Interviewer: The target is an ABM domain-containing protein from Actinomycetes.

Target sequence: MTGAAETVVVVRLRARPGRGEELRALLGELATRVLQEEPRTLRYAFYTEPGSDPVRITVVEQYASPADRAAHDAGVLVEYLPRLLELVDPAPEVVVLEPADLPVRADPAAAARLRL

Starting minibinder: MTERERLEAELARLQEELRALKRFEADARRHLEEYKEAVAGEDEEEIRKFERKFEGKFAIVEEEKERTKREIEEVKRRL

Predicted starting complex, target first:
């Protein structure tokens, strides 16, 4: 159907001083809406850097195609973007990735661990 | 820290913030172009709907850039 290629996105966020709890709350609202409304966002995982202050949050996202990623970027996220930009410094760092396609020899069950 | 040193540090922070906003915007524009290429020739009305939503994102980022530029100018005036 499409020329779809798996897309992984890593987003790095750093809360402004004193705004960490607000950032966590906003991201919780955003994630709730994404999980309810955007089934094409296959992964929407949030991680903190231990001990960071202001808190640093890394988001790992997975899509089956660039079009699926576009649905997220043009979807619920847009409603939250003004509030997000108020809570972070600097603006979010976005890294777009594709599978590395490594020459690994393993049985199929074990090879599943090479993918998100 | 002296007042001048504080203002110089704030100016550097604001200039870096503006650069980060510009990178964020550039990534978003690149993404829209990739989307348009991927769906070229498909449902034109649906494509225009997505374009309008991307334009909302660009407007939000543009407002943040303008706010940051105003803050930069204010700090420069105090130096």
């Amino acid at each position: 159907m499409t020329g779809a290629a798996e897309t992984v996105v890593v987003v790095r966020l750093r809360a402004r001083p004193g705004r960490g709890e607000e950032l966590r709350a906003l991201l919780g609202e955003l994630a709730t809406r994404v999980l309810q409304e955007e089934p094409r966002t296959l992964r929407y995982a949030f991680y903190t850097e231990p001990g960071s202050d202001p808190v640093r949050i890394t988001v790992v996202e997975q899509y089956a195609s660039p079009a699926d990623r576009a649905a997220h970027d043009a979807g619920v996220l847009v409603e939250y973007l003004p509030r997000l930009l108020e809570l972070v410094d600097p603006a979010p760092e976005v890294v777009v990735l594709e599978p590395a396609d490594l020459p690994v020899r393993a049985d199929p069950a074990a090879a599943a661990r090479l993918r998100l | 820290m002296t007042e001048r040193e504080r203002l110089e540090a704030e100016l550097a922070r604001l200039q870096e913030e503006l650069r980060a906003l510009k990178r964020f915007e550039a990534d978003a524009r690149r993404h829209l172009e990739e989307y348009k290429e991927a769906v070229a020739g498909e449902d034109e009305e649906e494509i225009r709907k997505f374009e309008r939503k991307f334009e909302g994102k660009f407007a939000i980022v543009e407002e943040e850039k303008e706010r940051t530029k105003r803050e930069i100018e204010e700090v420069k005036r105090r130096l």

All structures and binding outcomes here are computed rather than measured.

Would H31F, K53R and F54W in the binder be a gain or a loss for binding?

Designer: A large predicted loss, so the starting design remains the baseline. Phenylalanine at 31 keeps histidine's neighbours but cannot make its hydrogen bond to target D73. Tryptophan at 54 trades target A74 for D73, while arginine at 53 adds a hydrogen bond to the A74 backbone. The larger rings may fit poorly, but no single edit can be blamed.

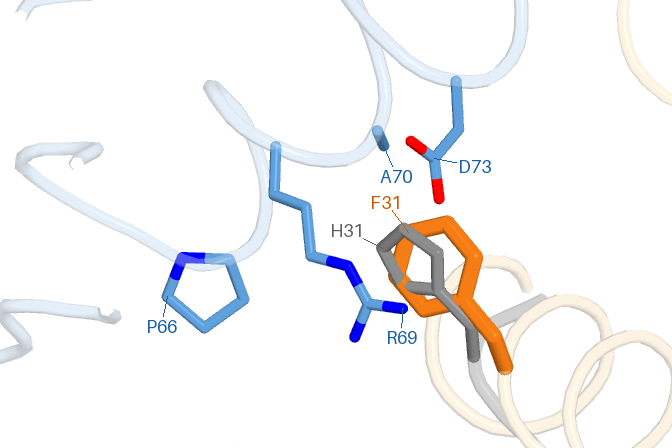
H31F near target R69, A70 and D73, with the old side chain gray, the new one orange and target residues blue. In every panel, a dashed line is a polar contact in that particular model; the discussion ignores those that don't recur across predictions.

Interviewer: Is E17F deleterious to binding?

Designer: No, it is predicted to be neutral, and is not kept. The glutamate forms a salt bridge with target R16 but sits near the negative D89. Phenylalanine instead lies against the target loop at D89, P90 and A91. New packing and less repulsion may offset the lost bridge.

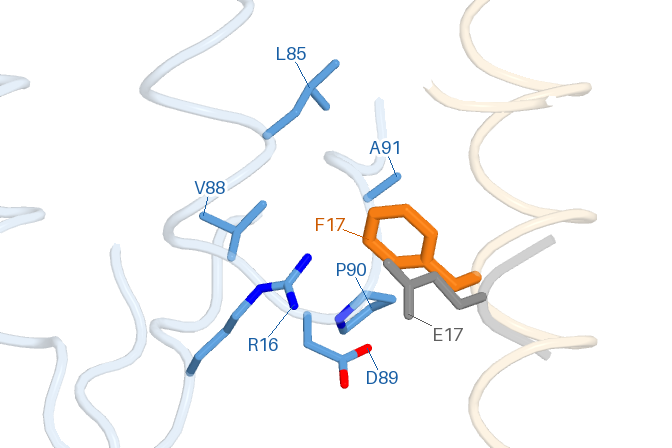
E17F beside target R16, D89, P90 and A91.

Interviewer: Rate E17P, L21F and I60S as positive, negative or null for affinity.

Designer: Negative, the prediction says. The binder shifts: positions 17 and 21 leave target R16 and A91 for the area around L85. Serine at 60 gives up isoleucine's packing against target L81 and P82. Proline may also disturb the binder's first helix, since it lacks a backbone hydrogen-bond donor.

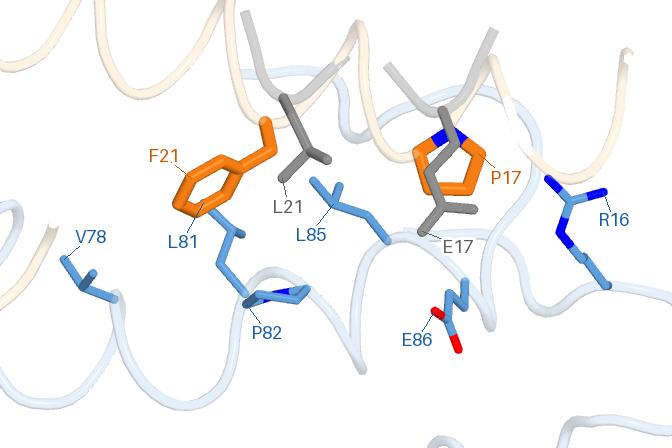
E17P and L21F near target R16, L81, P82 and L85, with the old binder laid onto the new pose.

Interviewer: Would A20M, F50I and I60A be a gain or a loss?

Designer: A large computed loss. In the baseline, binder A20 touches target A91, F50 meets target A71 and A74, and I60 covers target L81 and P82. The variant cannot be placed reliably, so it is only an inference that added bulk at 20 or reduced packing from the second helix hurts.

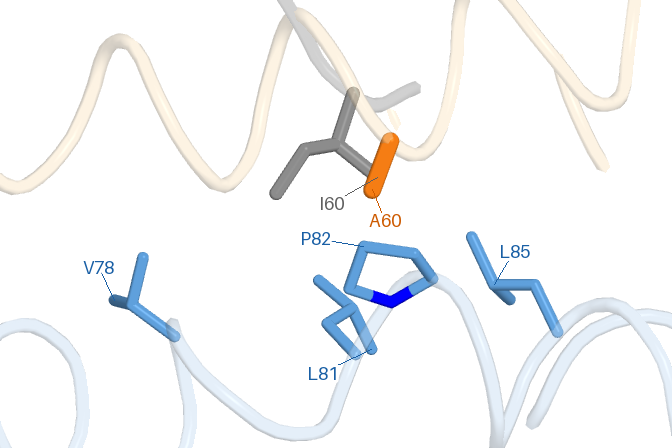
I60A beside target V78, L81, P82 and L85.

Interviewer: Is the combination of E17L, F50M and I60T deleterious?

Designer: Yes, it is predicted to be. Leucine at 17 loses the salt bridge and only grazes target R16. Methionine at 50 meets target A70 and A71 rather than A71 and A74. Threonine at 60 still reaches target L81 and P82, though its hydroxyl may suit that nonpolar patch poorly. This step does not separate those effects.

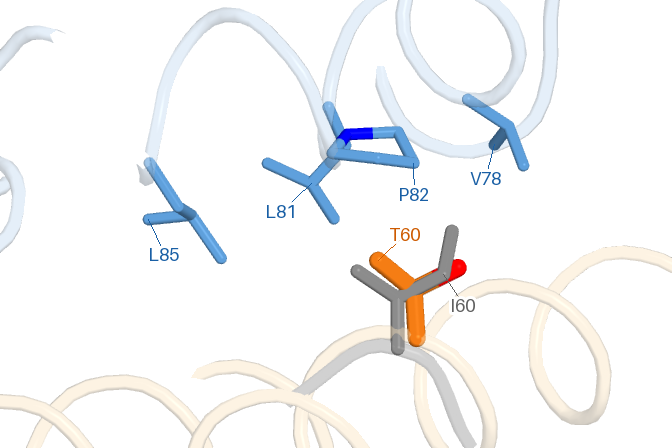
I60T beside target L81 and P82.

Interviewer: How would you rate F24W, G56Y and K57L for affinity?

Designer: Strongly negative, as modelled. In the baseline, binder F24 sits against target L81, P92 and V94, and binder K57 pairs with the charge of target D73, while G56 has no lasting contact. Leucine cannot form that salt bridge, and the bigger rings could crowd the interface, but there is no dependable pose to confirm a cause.

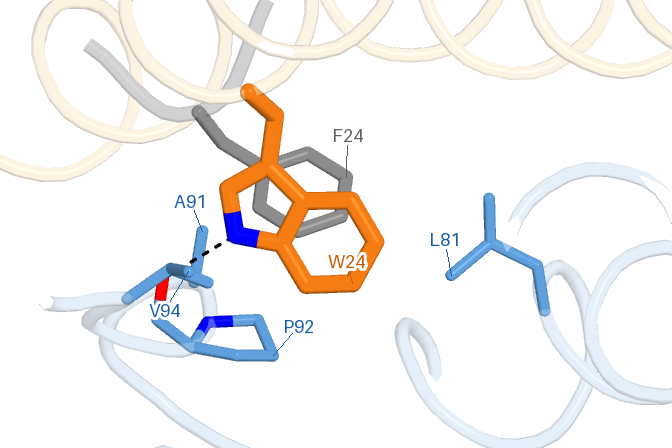
F24W among target L81, A91, P92 and V94.

Interviewer: Would A20I, K53Y and I60F help or hurt binding?

Designer: They are predicted to hurt badly. The original side chains rest on target A91, A74 and the L81–P82 pair, respectively. Every replacement is bulkier, which suggests crowding, although where this variant sits is too uncertain to tell.

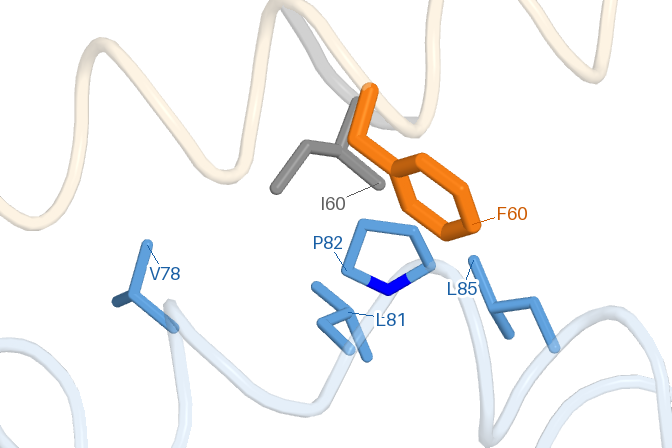
I60F near target L81 and P82, with the variant laid onto the earlier design's pose.

Interviewer: Are D27P, F50W and F54V deleterious?

Designer: Yes, severely so in the prediction, again without a trustworthy placement. Binder D27 only brushes target V94, but proline there could distort the first helix. The other edits resize both phenylalanines lying against target A74, possibly spoiling their fit.

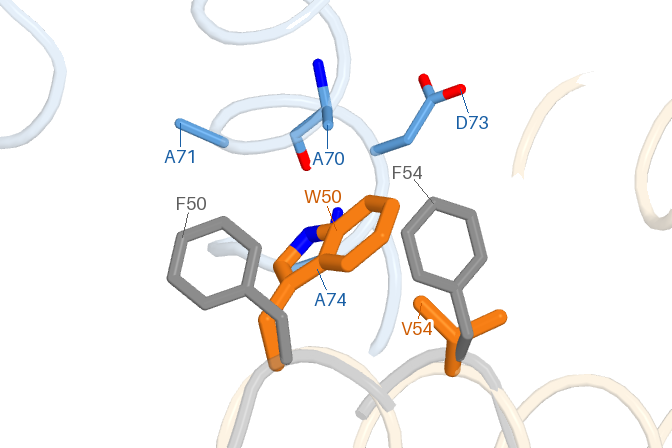
F50W and F54V near target A70, A71, D73 and A74, with the variant laid onto the earlier design's pose.

Interviewer: Rate M1L as positive, negative or null.

Designer: Null for predicted affinity, so it is not kept. Neither side chain at this end of the binder holds a contact with the target. Elsewhere, binder D27 picks up a salt bridge to target R69 and packing against V94, without evident benefit.

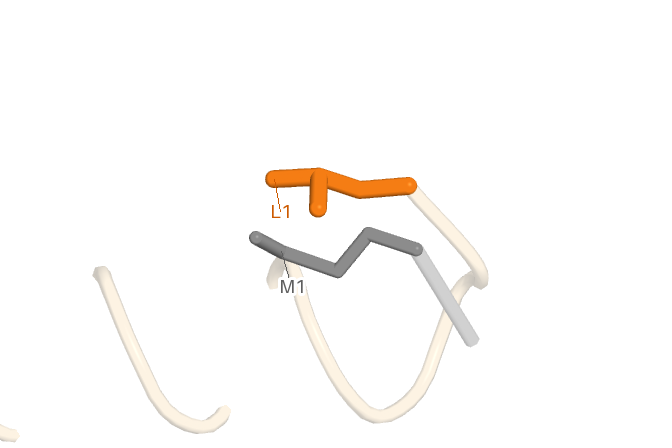
M1L, with no target residue close enough to be drawn.

Interviewer: Would H31S be a gain or a loss?

Designer: A large predicted gain, and this becomes the baseline. Histidine in the first helix presses against target R69, A70 and D73 and hydrogen-bonds to D73. Serine keeps the hydrogen bond and sheds the packing. Binder D27 gains contacts with target R69 and V94, while binder K53 leaves target A74.

Interviewer: Why might less contact help?

Designer: A small hydroxyl side chain may satisfy target D73 while letting the helices settle together more easily. That would fit the poor showing of the variant with phenylalanine here. The new D27 contacts are unlikely to be the whole explanation, because they also appear with M1L.

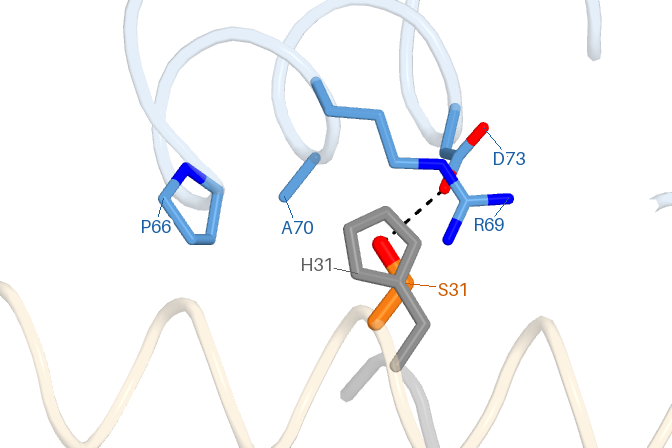
H31S beside target P66, R69, A70 and D73.

Interviewer: Is F54E deleterious on this new baseline?

Designer: Yes, the computed penalty is large. The ring on the second helix spans target A70, D73 and A74, whereas glutamate touches only A74. Binder K57 also loses its hold on the target's D73 backbone and L81. Replacing a broad nonpolar surface with a negative charge near D73 probably costs packing and adds repulsion.

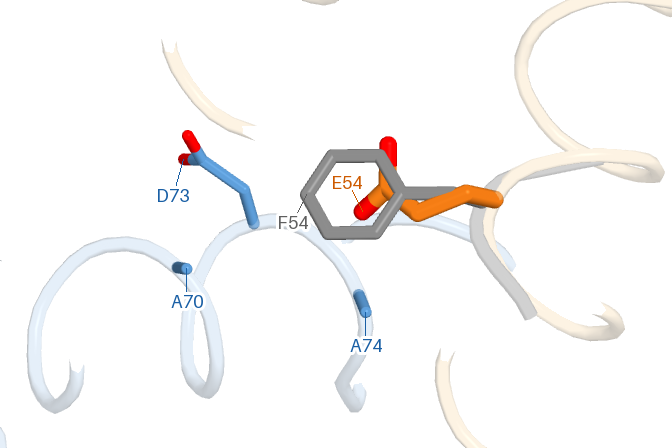
F54E beside target A70, D73 and A74.

Interviewer: How does A20L rate for affinity?

Designer: Strongly negative in the prediction. Alanine just skims target P90 and A91. Leucine reaches target L85 and A91, but the binder shifts, and its R13 loses the salt bridge to target D89. There seems to be little room here, consistent with the earlier variants carrying methionine or isoleucine at 20.

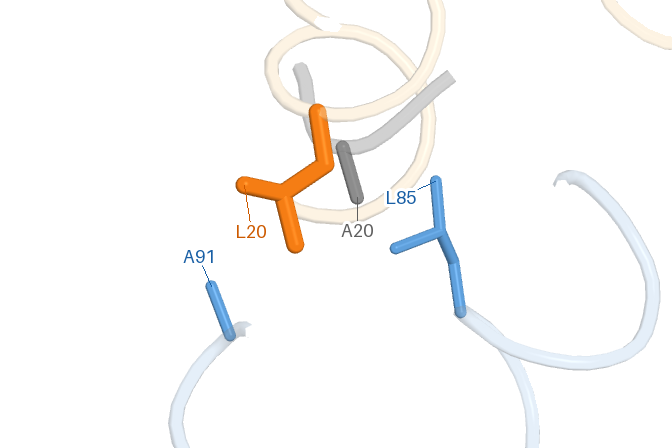
A20L near target L85 and A91, with the old binder laid onto the new pose.

Interviewer: Would E34D be a gain or a loss?

Designer: Neither one, as computed, and glutamate stays. Both acidic side chains lean on target P66 from the first helix, so shortening this one appears to matter little.

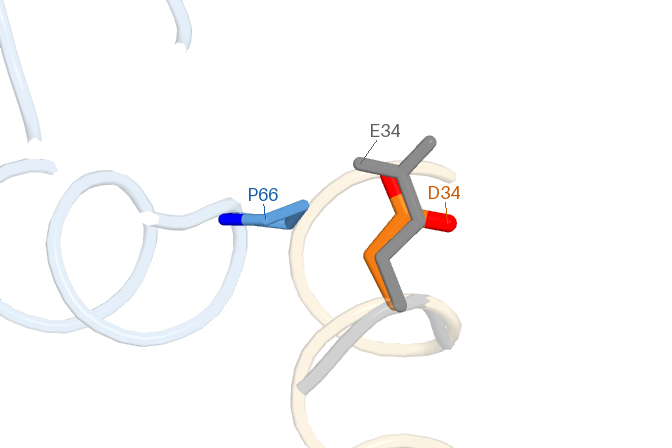
E34D beside target P66.

Interviewer: Are A20S, F50M and G56V deleterious together?

Designer: No, they are predicted to be advantageous, and all three join H31S in the baseline. Serine at 20 nestles against target P90 and A91 and hydrogen-bonds to the A91 backbone. Methionine at 50 keeps target A70 and A71 but releases A74. Valine at 56 packs against target V78, which glycine hardly reaches. Binder E17 also regains its salt bridge to target R16, while losing its own hydrogen bond to A91.

Interviewer: Which edit deserves the credit?

Designer: None is isolated. Serine plausibly adds a polar contact without much bulk, and valine supplies nonpolar surface where there was almost none. F50M also appears in an earlier losing combination, so its own contribution is unclear.

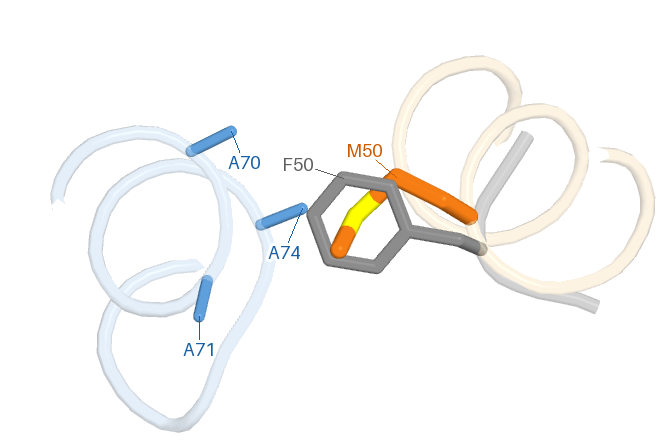
F50M beside target A70, A71 and A74.

Interviewer: Rate M50K, F54I and I60V as positive, negative or null.

Designer: Negative, by a wide predicted margin. Lysine at 50 brings a charge to the target's alanine patch and makes only glancing contact. Isoleucine at 54 keeps target A74 but loses A70 and D73, and valine at 60 keeps target P82 but loses L81. Binder V56 also comes off target V78. Thinner packing along the second helix is the likely cause.

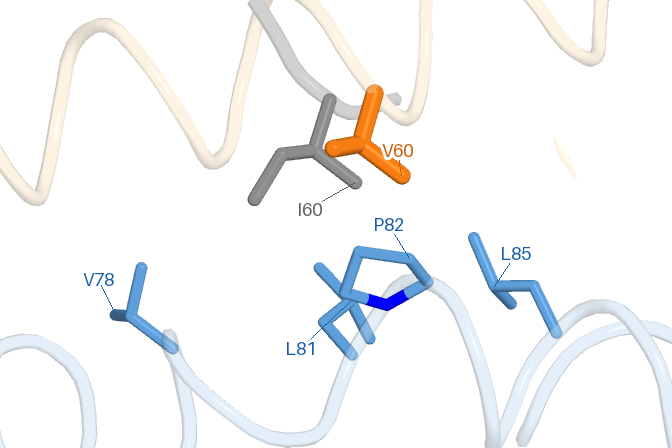
I60V beside target V78, L81 and P82.

Interviewer: Would L21Y, F24V and Y35L be a gain or a loss?

Designer: A large loss in modelled binding. Tyrosine at 21 keeps target A91 and adds L85, and leucine at 35 retains target A67 and A70. Valine at 24, however, loses the ring's packing against target L81, P92 and V94. That is the most visible cost, though the other edits may contribute.

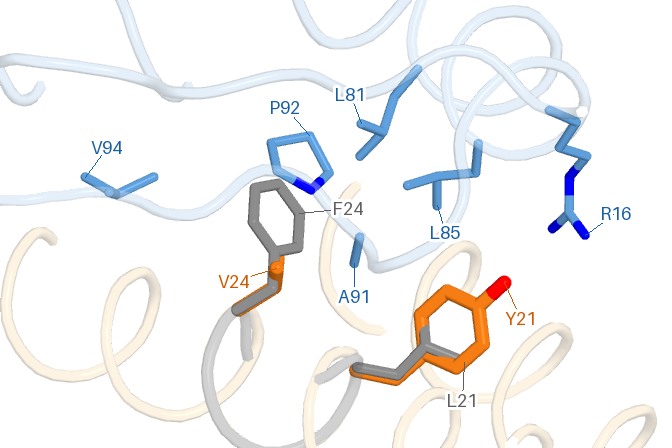
F24V and L21Y near target L81, L85, A91, P92 and V94.

Interviewer: Is F24L alone deleterious?

Designer: No, it is predicted to be neutral, and the baseline keeps phenylalanine. Leucine makes only light contact with target L85, A91, P92 and V94 in place of the ring's firmer packing. The contacts do not explain this tolerance, and it cautions against blaming the previous step solely on losing the ring.

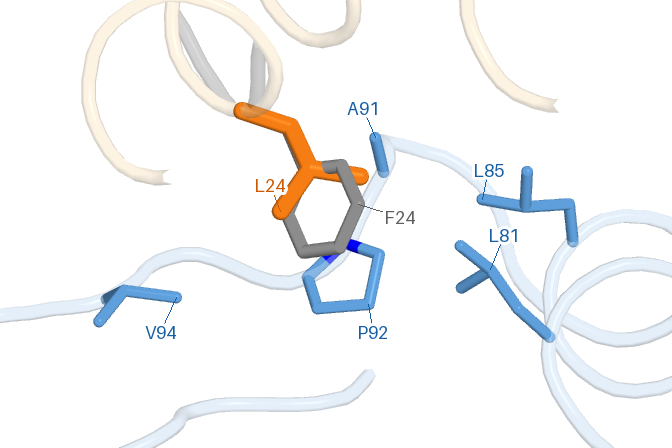
F24L among target L81, L85, A91, P92 and V94.

Interviewer: Which design is best overall?

Designer: The one carrying A20S, H31S, F50M and G56V. Its predicted binding is far better than the start's, and its interface is modelled with confidence.

Final sequence: MTERERLEAELARLQEELRSLKRFEADARRSLEEYKEAVAGEDEEEIRKMERKFEVKFAIVEEEKERTKREIEEVKRRL

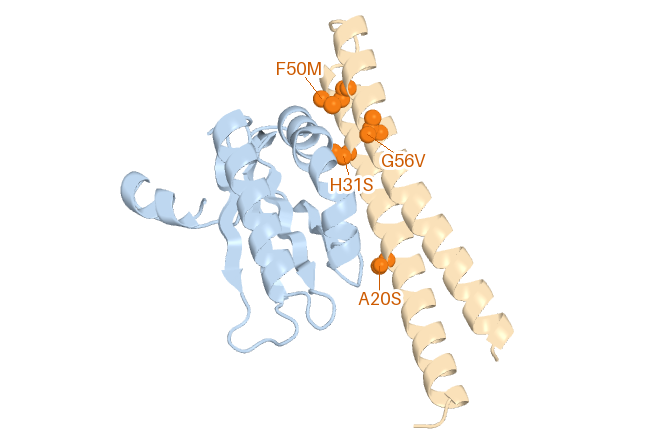
The whole final complex, with the target pale blue, the binder pale orange and side chains that differ from the start as orange spheres.

Interviewer: What does this target want from a binder?

Designer: On the binder's first helix, the predictions favor small hydrogen-bonding side chains: most clearly serine at 31 facing target D73, and, as part of a combination, serine at 20 facing the target's A91 backbone. Between them, position 24 accepts phenylalanine or leucine. Binder R13, E17 and D27 form salt bridges with target D89, R16 and R69, respectively, although the one at 17 can be traded for packing.

On the second helix, they favor nonpolar coverage: phenylalanine at 54 across target A70, D73 and A74, methionine or phenylalanine at 50 by target A71, valine at 56 on target V78, and isoleucine at 60 on target L81 and P82. The evidence for 50, 56 and 60 comes only from combined edits.

The clearest things to avoid are bulk at 20 and a negative charge at 54. More tentatively, the predictions also disfavor a large ring at 31, proline within the first helix, and replacing isoleucine at 60.